Designing a minibinder against an archaeal DUF3227 domain-containing protein

The target is a DUF3227 domain-containing protein from Archaea.

Target sequence: MDFDSAVKIVAGRMSRRAKDLKGLPHIELIELIMNETECKDYEDFLRRFFDNPKEFYEFALSRLSKPVADSFLGLLYIGIFSRFGLGDLGMTFFNAVKAGDKAKMKEIFMKLAEVIKELEEKEKK

Starting binder sequence: MSFFKGFEKENKKELVKYAKNFKEAIKKFKDYLKTKKKSKSTKKLLKILINFDKQVDEVLDEIEKKN

Predicted starting complex, target first:
């Protein structure tokens, strides 16, 4: 699986599950950021996040104190992965984000997309 | 529903550190905001943080109960 396919899989799930995901803190934050930065859809958001993760960190700093922003974003990145039973991978992802290691971030994200793809296939009854 | 699944022992300790840091930081941040005029965007962000704070409580209780 390549990165472009992973983005479409993850963004597709977010779009199809939008009503089911409504009210979840990480989804509501993503939508708030999308509105403030004028993202067109979830795919646009994900591509911008991987192109410039600092942009979304600066968003958080502009509205939150640094201690809140640092701890909240850490838990958010980890929490997204944890929902799929991938907490350890989420920890590795967060460490890659802190290091600015985009290649590692994409590698881990593609692993998440594989899990989501399998889950989507099983949910088709 | 738990948002914090699939952790090895060492990574659970790290998760607890992030959760405790958040609990301490959000407490001070709420006090700071009590005296501030808030935009619609800031109000929505605060609601998101308060909801997340409750979920973090559940995670900490679950981890500490197993300890």
């Amino acid at each position: 699986m390549d990165f472009d396919s992973a983005v479409k899989i993850v963004a597709g799930r977010m779009s199809r599950r939008a009503k089911d995901l409504k009210g979840l803190p990480h989804i509501e934050l993503i939508e708030l950021i999308m509105n403030e930065t004028e993202c067109k859809d979830y795919e646009d958001f994900l591509r911008r996040f991987f192109d410039n993760p600092k942009e979304f960190y600066e968003f958080a700093l502009s509205r939150l104190s640094k201690p809140v922003a640092d701890s909240f974003l850490g838990l958010l990145y980890i929490g997204i992965f944890s929902r799929f039973g991938l907490g350890d991978l989420g920890m590795t992802f967060f460490n890659a984000v802190k290091a600015g290691d985009k290649a590692k971030m994409k590698e881990i994200f593609m692993k998440l997309a594989e899990v989501i793809k399998e889950l989507e296939e099983k949910e088709k009854k | 529903m738990s948002f914090f699944k699939g952790f090895e022992k060492e990574n659970k300790k790290e998760l607890v550190k992030y959760a405790k840091n958040f609990k301490e930081a959000i407490k001070k941040f709420k006090d700071y905001l009590k005296t501030k005029k808030k935009s619609k965007s800031t109000k929505k962000l605060l609601k998101i943080l308060i909801n997340f704070d409750k979920q973090v409580d559940e995670v900490l209780d679950e981890i500490e109960k197993k300890n």

Every structure and binding outcome here comes from computation, and none from experiment.

The first variant, L15->I, is predicted to bind much more tightly than the starting design. In the binder's first helix, L15 only grazes target L75, I78 and M91, whereas isoleucine rests against I78. The binder's N-terminal loop also rearranges: it gives up backbone hydrogen bonds to target S82, G87 and D88, while F3 gains target L76 and I80 and the S2 backbone bonds to target R83. The benefit may owe as much to this shift as to the branched side chain's own fit. This variant becomes the current lead.

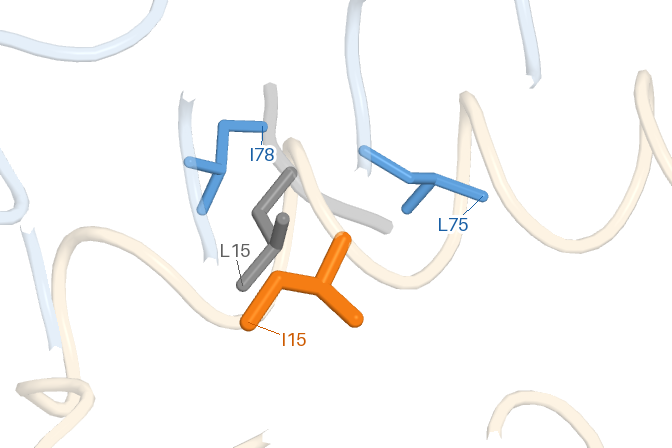
L15->I beside target L75 and I78, with the old side chain in gray, the new one in orange and target residues in blue. Throughout, dashed lines are the polar contacts of just the one model drawn; the discussion ignores those that don't recur across predictions.

With F3->Y/I15->L, computed binding goes down sharply. In the current lead, binder F3 lies against target P25, H26, L76, G79, I80 and R83, but tyrosine keeps only G79. The restored leucine loses its hold on target I78, and the loop returns to target G87 and D88. A hydroxyl may suit this largely nonpolar site poorly, though undoing I15 could itself explain the drop.

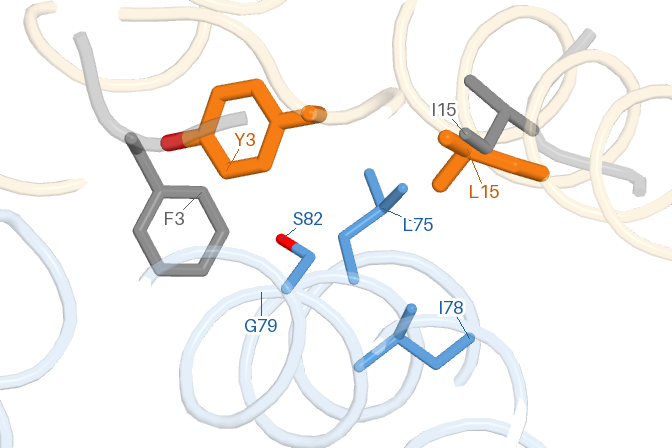
F3->Y/I15->L near target L75, I78, G79 and S82, with the old binder superimposed on the new pose.

A19->I is computed to be strongly unfavorable. Binder A19, in the first helix, makes only glancing contact with target L75, and with isoleucine the complex cannot be modelled reliably. There may be too little room here for a larger side chain.

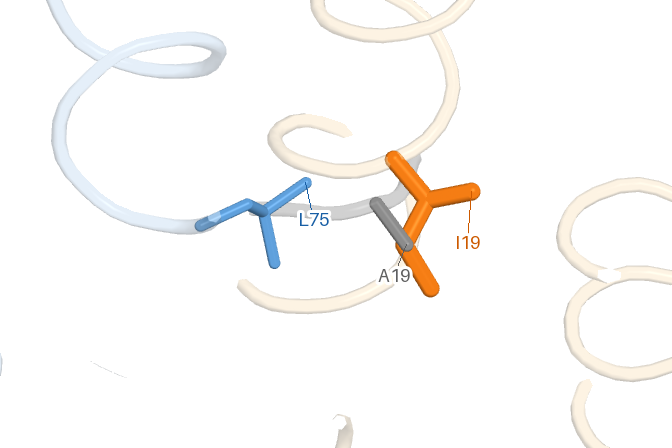
A19->I next to target L75.

G6->D/Y18->F leaves predicted binding essentially unchanged, and the current lead stays. Binder position 6, in the loop, remains at the fringe of the interface near target S82. In the first helix, F18 keeps the tyrosine's contacts with target G74, L75 and M91, though not S71, which suggests that the hydroxyl is dispensable.

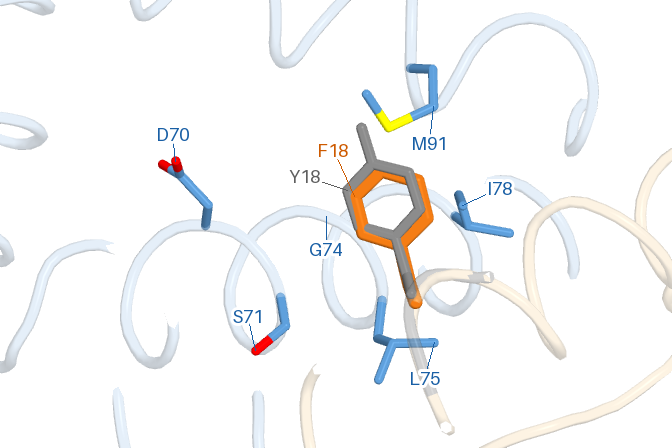
Y18->F with target S71, G74, L75 and M91 among the surrounding residues.

For F22->M/L45->Q, the predicted effect is strongly negative. In the current lead, F22 of the first helix covers target S71, F72 and L75, and L45 of the second meets target L32, R63 and L64. The variant has no dependable pose. Removing a ring and putting a polar amide among leucines could both be costly, but their effects cannot be separated.

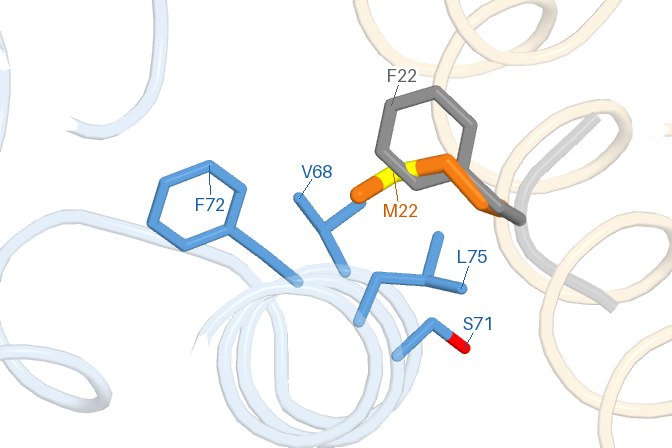
F22->M near target V68, S71, F72 and L75.

F22->H/L45->F is predicted to bind more weakly. Histidine keeps the old contacts of binder F22 and adds a hydrogen bond to target S71, while F45 extends to target L29, F59, A60 and F72. These richer contacts do not explain the decline. Burying a polar ring, or crowding the site with a bulky one, may cost more than it returns.

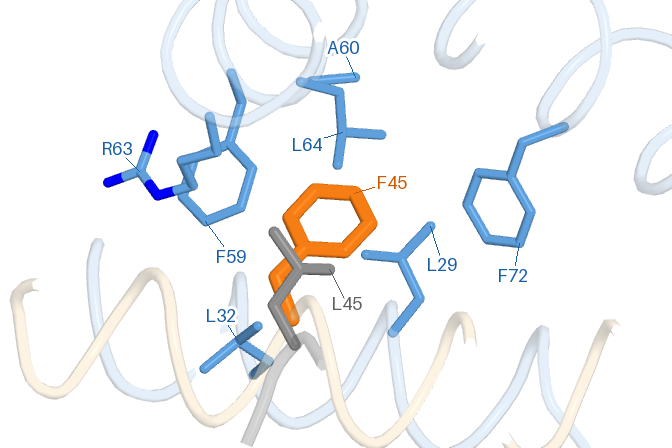
L45->F among target L29, L32, F59, A60, R63, L64 and F72.

Computed binding falls steeply with F3->N/I48->W. The pair removes the binder loop's well-packed ring and puts a very large side chain in the second helix, where I48 lies against target E28 and L32. No convincing pose emerges, so either replacement could be responsible.

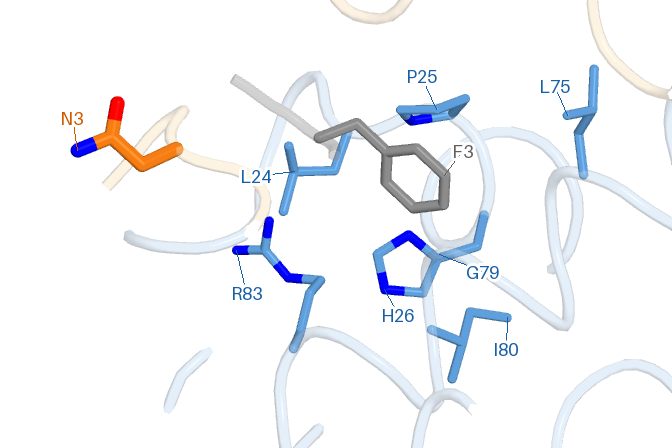
F3->N near target P25, H26, G79, I80 and R83, with the variant superimposed on the earlier design's pose.

A19->Y/F52->L is predicted to be very harmful. Binder F52, in the second helix, spans target P25, F72, L75 and L76, and leucine would probably fill that space less well. Tyrosine also adds bulk at binder position 19, where isoleucine has already fared badly. The placement of the variant is too uncertain to show which matters more.

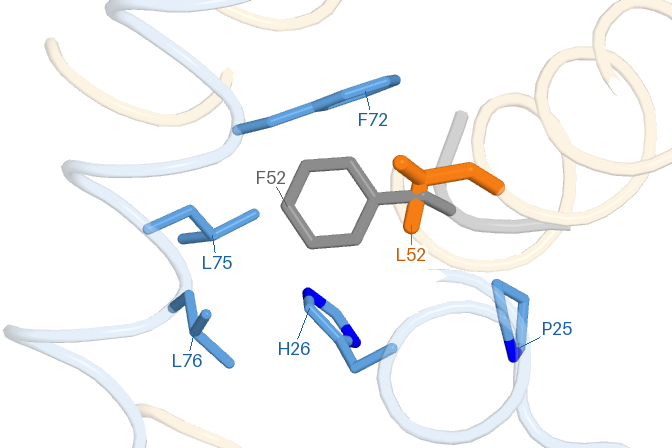
F52->L near target P25, H26, F72, L75 and L76.

The variant F3->S/I15->M is predicted to bind far more weakly. Methionine reaches target L75 as well as I78, but serine loses the phenylalanine's packing and only brushes target S82. Binder M1, S2 and F4 also let go of target L24, R83 and L75, respectively. This pattern suggests that F3 holds the surrounding loop in place.

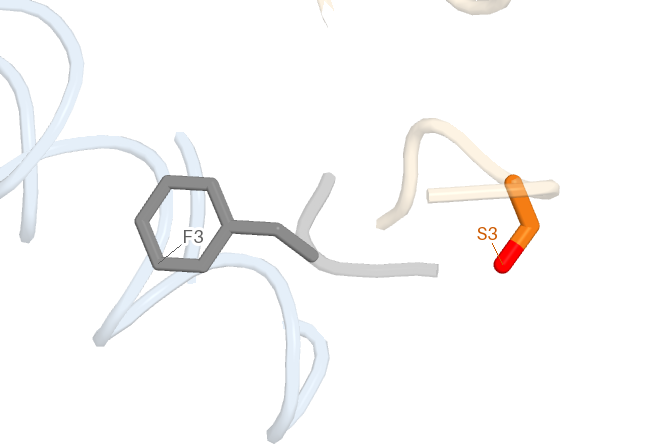
F3->S with the old binder superimposed on the new pose and no target residue close enough to draw.

M1->P/N21->I has a large negative predicted effect. Binder M1 rests on target L24, while N21, in the first helix, hardly reaches target S71. Proline shortens and stiffens the terminal residue, and isoleucine removes a polar group, but without a trustworthy pose the cause remains unclear.

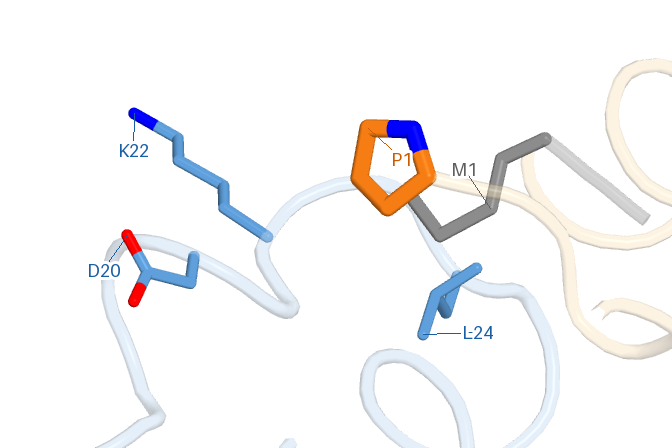
M1->P near target D20, K22 and L24.

A19->I/I26->M is computed to be highly unfavorable. Both first-helix positions make closer contact than before, I19 with target L75 and M26 with target V68. However, binder M1, S2 and F3 lose target L24, R83 and P25, respectively, as the loop shifts toward target G87. Since A19->I also does poorly alone, the methionine need not be at fault.

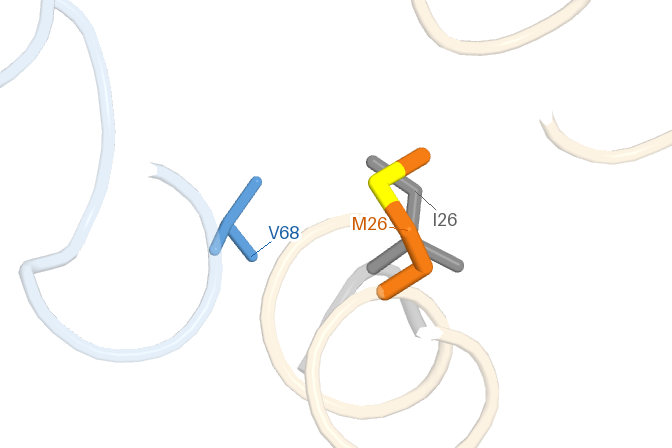
I26->M beside target V68.

With Y18->F/F29->L, predicted binding drops a long way, and no reliable pose is found. Binder F29, in the first helix, normally lies on target L64 and V68. Because Y18->F was tolerated alongside G6->D, suspicion falls on the loss of the ring at position 29, although that replacement is not tested alone.

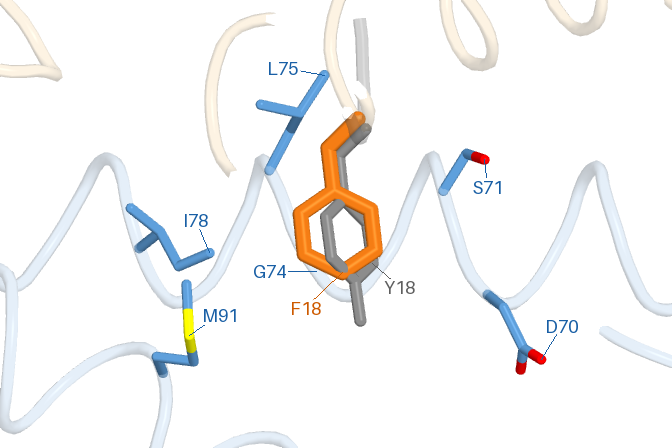
Y18->F near target D70, S71, G74, L75, I78 and M91.

E24->K is predicted to be harmless, with no clear gain, and is not carried forward. Neither side chain at this position in the binder's first helix makes lasting contact with the target, which probably explains why reversing the charge matters so little.

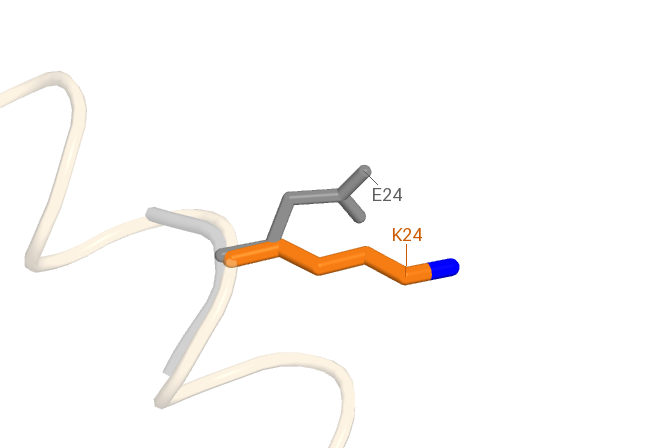
E24->K, with no target residue near enough to be shown.

Computed binding goes down substantially for K44->L/L45->N. In the binder's second helix, leucine barely reaches target L32, which K44 lay against. Asparagine loses target L32 and L64 and only skims R63, and the hydrogen bond from binder S41 to target E36 disappears. As with glutamine, a polar amide at position 45 seems a poor partner for the target's leucines, though K44->L may contribute.

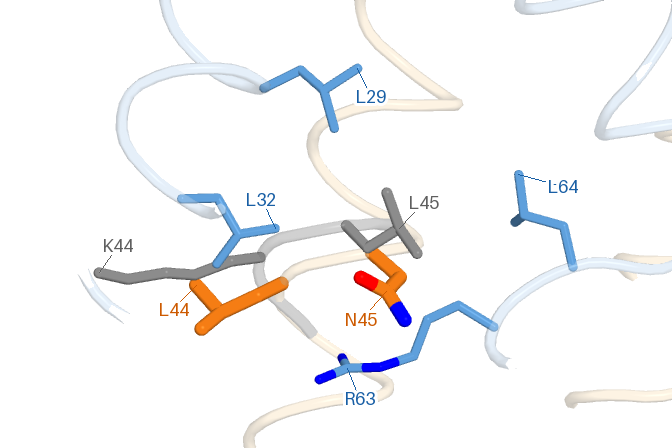
K44->L/L45->N beside target L29, L32, R63 and L64.

F3->N/I15->W is computed to be unfavorable. Asparagine hydrogen-bonds to target R83 and, through its backbone, to S82, while tryptophan lies on target L75 and I78. The loop again bonds to target G87 and D88, and binder M1, S2 and F4 lose their contacts with target L24, R83 and L75. The new bonds apparently do not make up for the lost nonpolar packing.

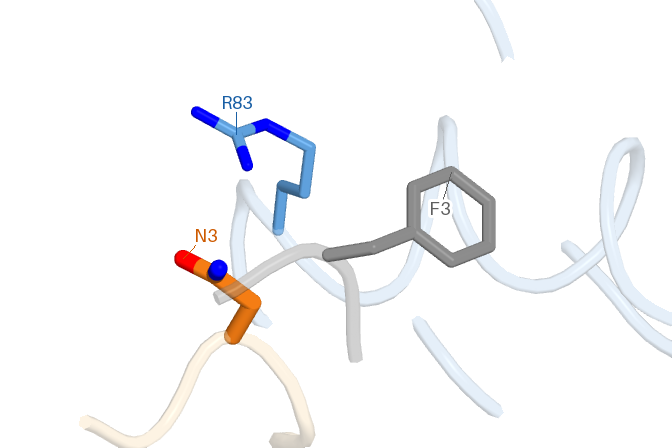
F3->N beside target R83, with the old binder superimposed on the new pose.

E10->S/Y18->L is predicted to bind more tightly. Binder E10, in the loop, has no stable partner, whereas serine hydrogen-bonds to target S82, and the binder K5 backbone gains a bond to that of target R83. Leucine keeps the tyrosine's contacts with target G74, L75 and M91, so position 18 does not seem to need a ring. Either replacement may supply the gain, and both enter the current lead.

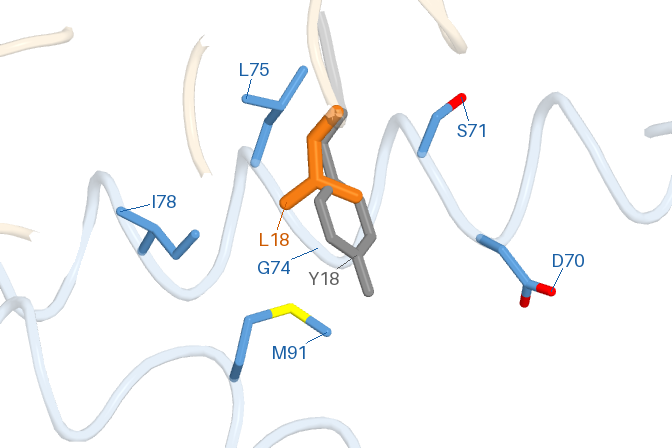
Y18->L with target S71, G74, L75, I78 and M91 nearby.

For K5->V/I26->L, computed binding goes up. Binder K5 places a positive charge near target R83; valine still lies against that arginine without the like charge, although the backbone hydrogen bond is lost. Binder L26 has less contact with target V68 than isoleucine had, L18 leaves target M91, and M1 gains target L21. Relief of repulsion is a plausible cause, but neither replacement is tested alone. This variant becomes the current lead.

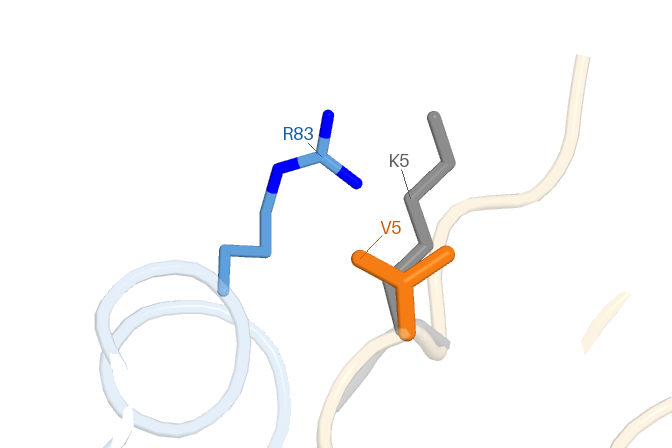
K5->V next to target R83.

I48->V/F52->Y is predicted to be severely harmful. The shorter valine keeps target E28 but loses L32. Tyrosine retains the contacts of binder F52 and adds hydrogen bonds to the backbone of target F72 and L76, yet binder F22 loses target L75 and binder L49 loses target V68. Accommodating the hydroxyl may disturb neighboring packing, and the smaller residue at position 48 may add to the cost.

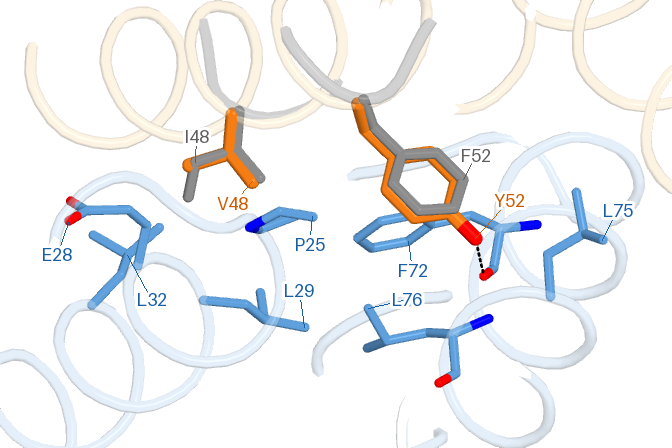
I48->V/F52->Y among target P25, E28, L29, L32, F72, L75 and L76.

The best design overall carries K5->V/E10->S/L15->I/Y18->L/I26->L. It is predicted to bind much more tightly than the starting design, and its interface is modelled with confidence.

Final binder sequence: MSFFVGFEKSNKKEIVKLAKNFKEALKKFKDYLKTKKKSKSTKKLLKILINFDKQVDEVLDEIEKKN

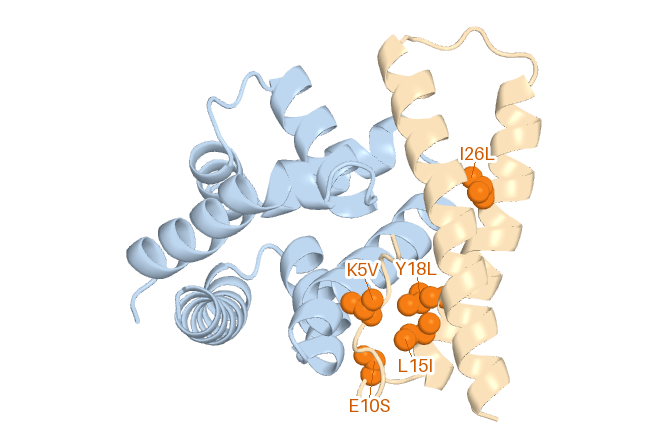
The final complex, with the target in pale blue, the binder in pale orange and the side chains that differ from the start as orange spheres.

Against this target, the predictions favor close nonpolar packing from both binder helices and the N-terminal loop. They favor keeping phenylalanine at binder position 3 against target P25, H26, L76, G79 and I80, at 22 and 52 around target F72 and L75, and at 29 against target L64 and V68. Medium-sized aliphatic residues suit the other main sites: binder I15 on target I78, L18 on target G74 and L75, L45 on target L32, R63 and L64, and I48 on target E28 and L32. At the edge, the favored design has a small polar residue at binder position 10 to bond with target S82, and an uncharged one at 5 beside target R83.

The predictions argue against enlarging binder A19, shrinking the phenylalanines, or putting polar groups at binder positions 3, 22, 45 and 52, even when new hydrogen bonds form. Most of this evidence comes from paired replacements, so the individual preferences are inferences; only the computed gain from L15->I, the loss from A19->I and the neutrality of E24->K are seen in isolation.